Mutating an antibody Fv against a Sphingomonas head-tail adaptor protein

The starting design was an antibody Fv docked on strands and loops of a head-tail adaptor protein from an unclassified Sphingomonas. All structures and binding outcomes here were computer predictions, not measurements.

Target: MRAGRLDRQIGICKYGIVTNEGGDDVEGFAPALAVAAGIKHLPGAERLQSAENAAMAPTVFLIRWSPDLDPDAPTGINPKDRIEYPVASGRFLNVTSAIELGRRDTIEIAATGAAD

Starting design: VH: EVQLVESGGALVQPGRSLRLSCAASGFTLSKYNMHWVRQAPGKGLEWVSGISNETGLGGYADSVKGRFTISRDNAKNSLYLQVNSLRAEDTALYYCVKDREAVRVGGTEVTSMGYWGQGTLVTVSS VL: DIVMTQFPLSLPVTPGEPASISCRSSQSVVDGNGNNYLDWYLQKPGQSPQLLIYLVSNRFSGVPDRFSGSGSGTDFTLKISRVEAEDVGVYYCMQSLETYTFGQGTRLEIK

The predicted pose of the binder on its target:
Amino acid sequence: MRAGRLDRQIGICKYGIVTNEGGDDVEGFAPALAVAAGIKHLPGAERLQSAENAAMAPTVFLIRWSPDLDPDAPTGINPKDRIEYPVASGRFLNVTSAIELGRRDTIEIAATGAAD
Amino acid sequence: EVQLVESGGALVQPGRSLRLSCAASGFTLSKYNMHWVRQAPGKGLEWVSGISNETGLGGYADSVKGRFTISRDNAKNSLYLQVNSLRAEDTALYYCVKDREAVRVGGTEVTSMGYWGQGTLVTVSS
Amino acid sequence: DIVMTQFPLSLPVTPGEPASISCRSSQSVVDGNGNNYLDWYLQKPGQSPQLLIYLVSNRFSGVPDRFSGSGSGTDFTLKISRVEAEDVGVYYCMQSLETYTFGQGTRLEIK
Repeated sequence: MRAGRLDRQIGICKYGIVTNEGGDDVEGFAPALAVAAGIKHLPGAERLQSAENAAMAPTVFLIRWSPDLDPDAPTGINPKDRIEYPVASGRFLNVTSAIELGRRDTIEIAATGAAD
Repeated sequence: EVQLVESGGALVQPGRSLRLSCAASGFTLSKYNMHWVRQAPGKGLEWVSGISNETGLGGYADSVKGRFTISRDNAKNSLYLQVNSLRAEDTALYYCVKDREAVRVGGTEVTSMGYWGQGTLVTVSS
Repeated sequence: DIVMTQFPLSLPVTPGEPASISCRSSQSVVDGNGNNYLDWYLQKPGQSPQLLIYLVSNRFSGVPDRFSGSGSGTDFTLKISRVEAEDVGVYYCMQSLETYTFGQGTRLEIK
């Protein structure tokens, strides 16, 4: 993996069981992990730029493969997770797919805007 | 009333460190994105760092990455900027900034830099 | 990475006359939902900056309706329909799609 392609930072927000302020276990997002990422624009993203249609155009992130984020592992990136992009922005994209590229080299994450 | 009061700016030699503080009142700091923005004397505005209310992650401008650390203390309702390895080009008035209340536009929540403090001056000189 | 360029850098105006400030970004500031992340700020003499307009054209609370914003993609304009003495200061555009980048500022002065 060429590190120069990873010129952005994103927050990976894993969904699962977390402990709330009252000490109860609830479903929610774990503390985010800041990760270096590259961004790939999909063909046709500009053709979908109306307010409604643009929300369906995915943003594609490339990150370095790691066992903690392996999309083939039970604890890896999956469609319940979301991405904070830019990092520290408070803006989120919902993961729609994640696949390994190469042999333990890169993870490709597709994510889309949410109206929530 | 939203109030942001910065402190900790000083005249220091290059290579030294400072901790800038921002005491917030009139709102719960942890519910909003917060920023540090600086302005060198006679110059324009430069975003330095921000912290997300949702994730608690810090973001940094390339010019300060690795040297500056943003943090918050929710019990004290305060924002901090640790500024290490100071250089002459870090000389500036440093503003504490609170994002405005989020508004929904087309179903998306958006914010902007709605409230600014008076700033605290950092001067780096030999 | 997104560079914001303002024009003009200095803008002398007679009170009561209109003023127009341009801002151009080096890349589109539009997100996947079609929002243009472009704000305008005013820094009056001796004061901290204040938000005027968010998302191209939405006036922030307390901002008079003589201020209006327009544009999309990479080209944006702030207009003041009738300049008043209190409007003196430096106007900054800012993009917030990719971190935060301010333009270099436009100094509005009464001539």

H: and L: mark the binder's heavy and light chains, numbered sequentially rather than by an antibody scheme; unprefixed residues are the target's.

In CDR-H2, H:Ser52 and H:Thr55 hydrogen-bonded to Glu84, H:Glu54 paired with Arg82, and H:Leu57 rested on Ala32, Ala34 and Val87. H:Asn33 bonded to the Ser89 backbone. The light chain held Arg91 through L:Tyr37 and the backbones of L:Ser96 and L:Leu97, while L:Glu98 engaged Arg8 and Tyr85.

1. The first trial was H:V110R, at a CDR-H3 valine with no steady target contact. With this mutation, the binder was predicted to bind far less strongly, and the starting design remained the parent sequence. No reliable pose emerged, so it is only a guess that the long, charged arginine disturbed the loop.

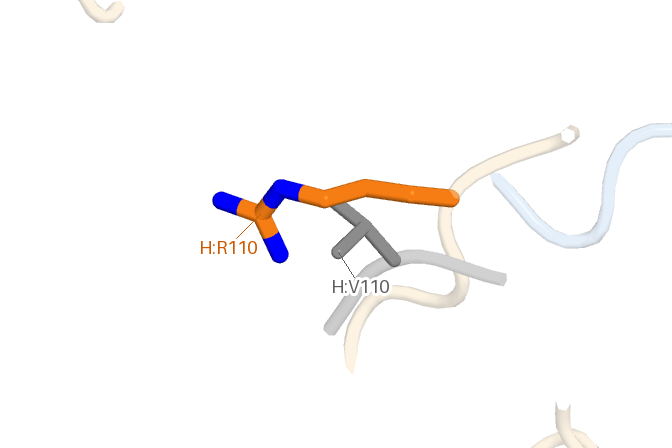
H:V110R has no target residue near enough to draw; close-ups show old side chains in gray, new ones in orange and target residues in blue. Throughout, dashed lines are the polar contacts of just the one model drawn; the description keeps to bonds found in a majority of the models.

2. H:N53G removed a CDR-H2 side chain that had no lasting hold on the target. It rendered the binder stickier in the model and was carried forward. The glycine made no steady contact either, so any benefit was probably indirect, perhaps a backbone freer to turn between the contacting residues on either side.

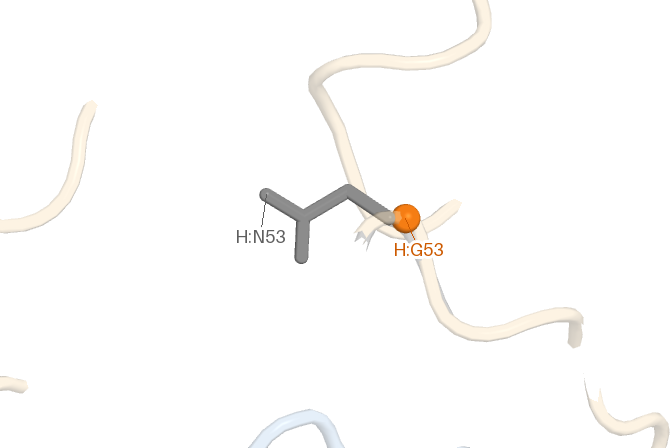
H:N53G is shown, with no target residue in drawing range.

3. H:V110R was tried again on the new parent sequence, where the valine still lacked a steady contact. Predicted binding worsened greatly, and the mutation was dropped. Again there was no trustworthy pose, suggesting that the problem did not depend on H:53.

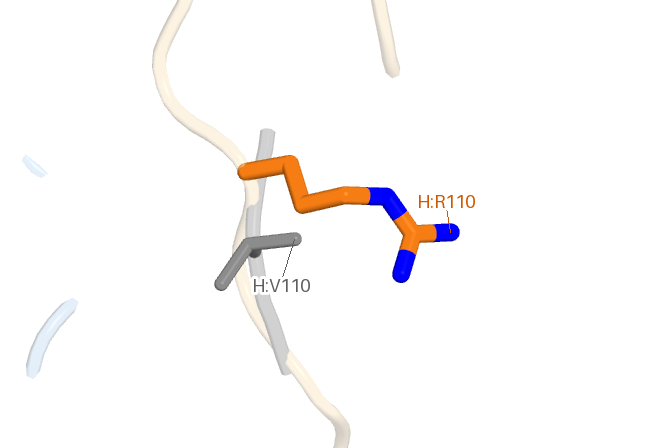
H:V110R is shown, with no target residue close enough to include.

4. H:E109N neutralized a CDR-H3 glutamate that did not consistently touch the target. The model said this weakened the interface, so it was rejected. The asparagine nevertheless packed against Gly90 and hydrogen-bonded to its backbone through both main chain and side chain. These added contacts did not explain the loss.

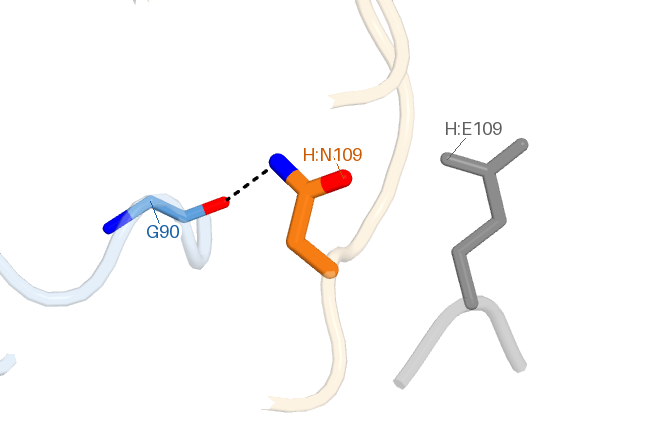
H:E109N is shown with target Gly90, the old binder laid onto the new pose.

5. H:T108V swapped a hydroxyl for a methyl at another CDR-H3 position without steady contacts. Predicted affinity went down sharply, and the parent sequence stayed. With no dependable pose, the cause remained unclear.

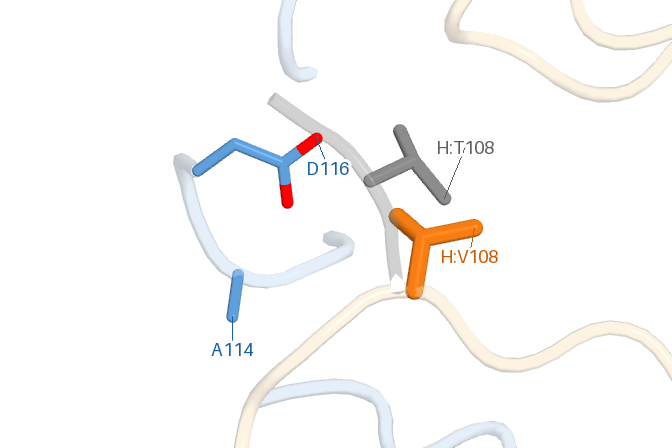
H:T108V is shown with target Ala114 and Asp116.

6. Next came H:E54V + H:T108V + H:E109N + L:Y100W. H:Glu54 had formed a salt bridge with Arg82 and packed on Phe92, the two CDR-H3 residues had no steady contacts, and L:Tyr100 grazed Ser89. So mutated, the binder was expected to bind more strongly, and it became the parent sequence. H:Val54 gave up the salt bridge but stayed against Phe92, H:Val108 leaned on Arg91, and H:Asn109 brushed Gly90 and Arg91. L:Trp100 covered Ala88 and Ser89, while H:Leu57 lost Val87. Added nonpolar packing may have outweighed the losses, but no single mutation could be credited. Both CDR-H3 mutations had scored badly alone, so context evidently mattered.

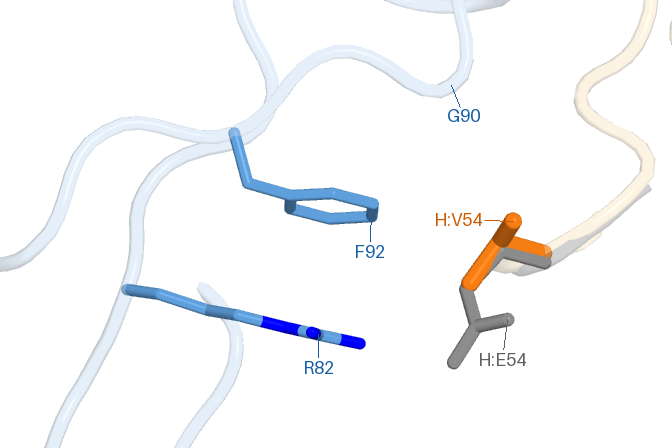
H:E54V is shown with target Arg82, Gly90 and Phe92.

7. H:G106E put an acid in place of a CDR-H3 glycine with no regular target contact. It left the modelled binder about as sticky as before and was not kept. The glutamate found no partner. Elsewhere, H:Val54 gained Gly90, and the backbones of H:Tyr60 and H:Val105 bonded to Gln9 and Arg82 respectively, with no net benefit.

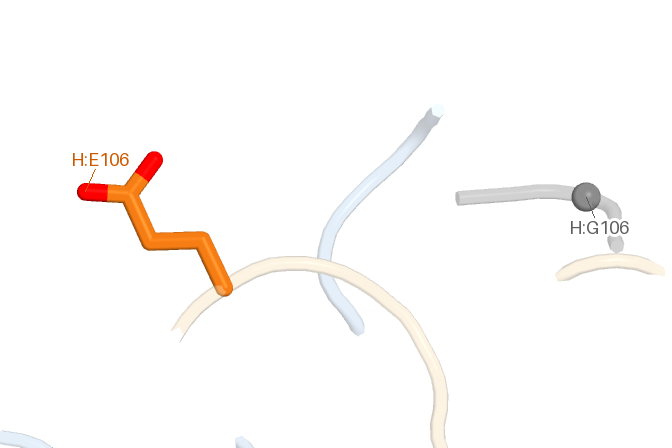
H:G106E is shown with the old binder laid onto the new pose and no target residue near enough to draw.

8. This trial combined H:L57V + H:G58A + H:G107S + L:W100Y. The leucine had packed on Ala32 and Ala34 and the tryptophan on Ala88 and Ser89, while H:Gly58 skimmed Val87 and H:Gly107 skimmed Gly113. Computed binding worsened greatly, and the set was discarded. No credible pose was found. Shrinking two packing residues or stiffening two glycine positions could each have contributed.

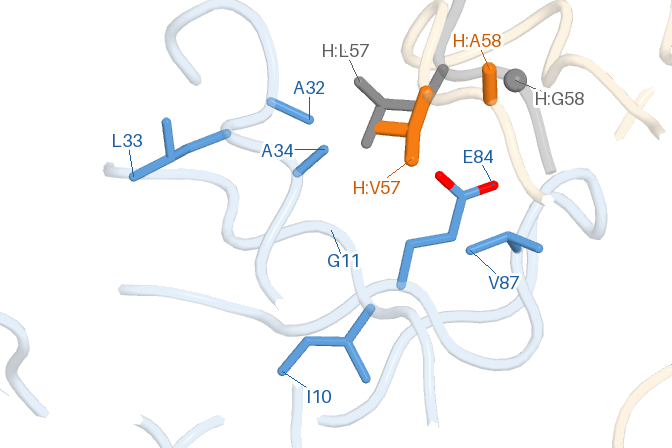
H:L57V + H:G58A are shown with target residues including Ala32, Ala34, Glu84 and Val87.

9. L:N33H changed a CDR-L1 asparagine that lightly touched Ala55, Gly113 and Ala114. The model said the interface held roughly steady, and the parent sequence was retained. The histidine packed on Gly113 and hydrogen-bonded to its backbone, perhaps gaining little because such bonds compete with water.

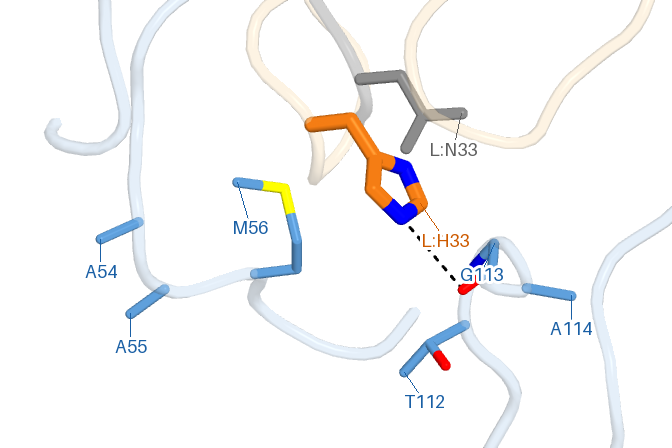
L:N33H is shown with target residues including Ala55, Met56, Gly113 and Ala114.

10. L:N33S shortened the same lightly contacting asparagine. Predicted affinity stayed about the same, and asparagine was kept. The serine just brushed Ala54 and Gly113. With three polar residues of different sizes faring alike, this position appeared tolerant.

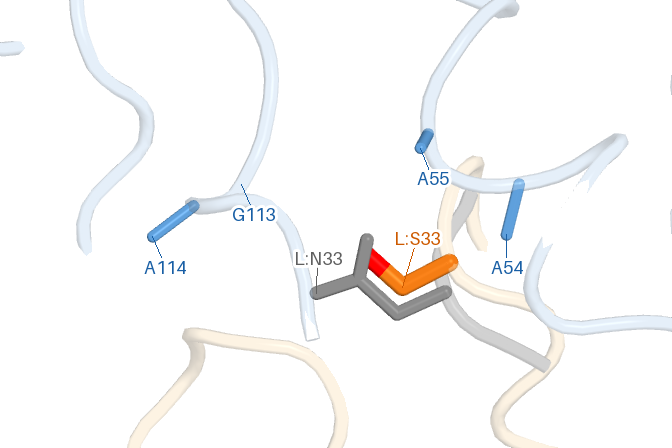
L:N33S is shown with target Ala54, Ala55, Gly113 and Ala114.

11. In H:I51V + H:T55N + L:G32K + L:T99I, the most engaged original residue was H:Thr55, which packed on Ala32, Glu84 and Phe92 and bonded to Glu84. H:Ile51 grazed Ala88, L:Gly32 grazed Ala55 through Ala57, and L:Thr99 grazed Pro86. Given these mutations, the binder was predicted to bind far less strongly, so none was adopted. H:Asn55 kept the hydrogen bond and Ala32 but lost its packing on Glu84 and Phe92. The other new residues made only glancing contacts, and H:Leu57 regained Val87. Losing threonine's branched shape or glycine's flexibility were plausible, unseparated causes.

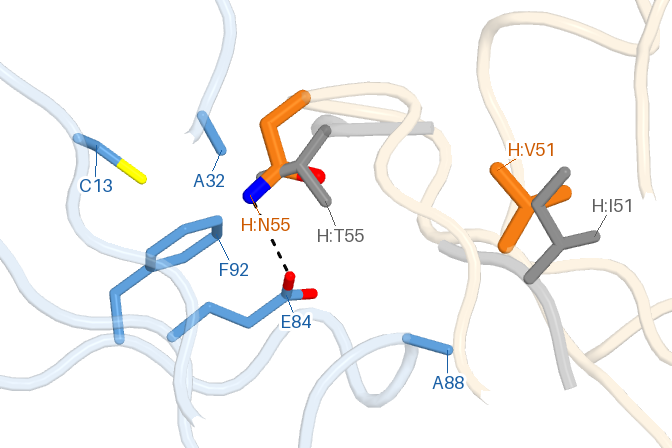
H:T55N + H:I51V are shown with target Cys13, Ala32, Glu84, Ala88 and Phe92.

12. H:G50L added bulk to a CDR-H2 glycine that just reached Ala88. It made the binder less sticky in the model and was set aside. The leucine packed on Ala88, H:Leu57 recovered Val87, and H:Asn109 engaged Gly90. However, L:Trp100 lost Ala88 and L:Leu97 lost its bond to Arg91, suggesting that the leucine crowded the light chain.

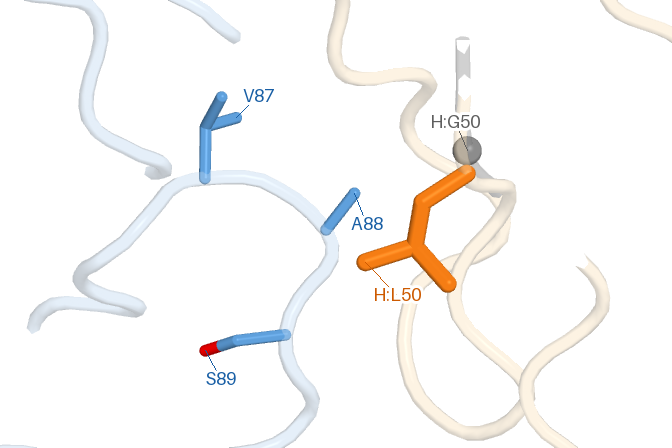
H:G50L is shown with target Val87, Ala88 and Ser89.

13. H:L57I moved the branch point of the leucine resting on Ala32 and Ala34. Predicted binding worsened, and leucine stayed. The isoleucine kept both contacts and added Val87, so the contacts did not account for the drop. Branching next to the backbone may have suited this loop poorly.

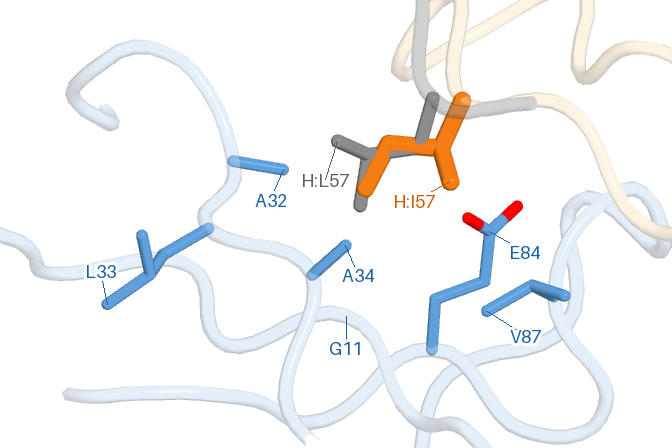
H:L57I is shown with target residues including Ala32, Ala34, Glu84 and Val87.

14. L:E98D shortened the CDR-L3 acid that formed a salt bridge with Arg8 and both bonded to and packed on Tyr85. The model said this strengthened the interface, and it was kept. The aspartate preserved both polar interactions but shed the packing, while L:Ser28 gained contact with Gly44. The shorter side chain may have let the light chain settle closer.

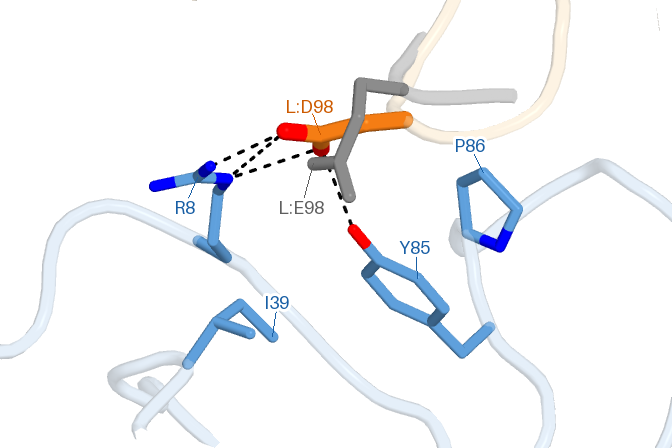
L:E98D is shown with target Arg8, Ile39, Tyr85 and Pro86.

The best design carried H:N53G + H:E54V + H:T108V + H:E109N + L:E98D + L:Y100W and was predicted to bind far better than the starting design. Its confidently modelled interface also included a salt bridge from H:Arg104 to Asp116, and bonds from the L:Gly32 backbone to Arg47 and Ala57.

Final design: VH: EVQLVESGGALVQPGRSLRLSCAASGFTLSKYNMHWVRQAPGKGLEWVSGISGVTGLGGYADSVKGRFTISRDNAKNSLYLQVNSLRAEDTALYYCVKDREAVRVGGVNVTSMGYWGQGTLVTVSS VL: DIVMTQFPLSLPVTPGEPASISCRSSQSVVDGNGNNYLDWYLQKPGQSPQLLIYLVSNRFSGVPDRFSGSGSGTDFTLKISRVEAEDVGVYYCMQSLDTWTFGQGTRLEIK

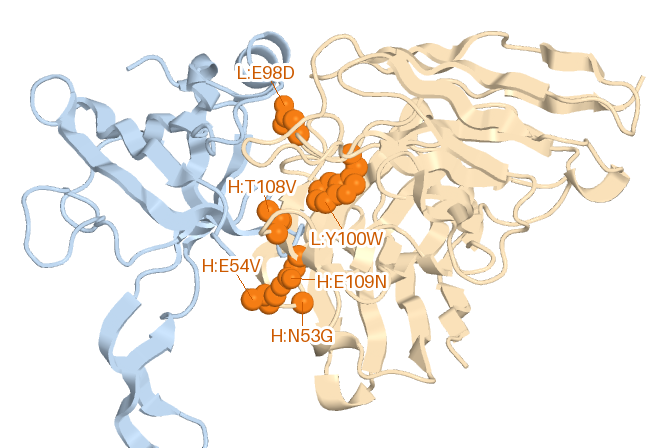
The final complex shows the target in pale blue, the binder in pale orange and side chains that differ from the start as orange spheres.

For this target, the predictions favored a binder that gripped the stretch from Glu84 to Phe92. That meant small hydroxyl residues at H:52 and H:55 for Glu84, asparagine at H:33 for Ser89, and leucine at H:57 for the neighboring Ala32 and Ala34. Arg91 was held by L:Tyr37 and the CDR-L3 backbone, while Arg8 and Tyr85 preferred a short acid at L:98. Valine at H:54 and tryptophan at L:100 supplied nonpolar packing, though they were supported only as part of a set. Glycine suited H:53, and L:33 accepted several polar residues.

The predictions argued against bulk at H:50, isoleucine at H:57, arginine at H:110, and H:T108V or H:E109N alone. Extra contacts were not enough to raise predicted affinity.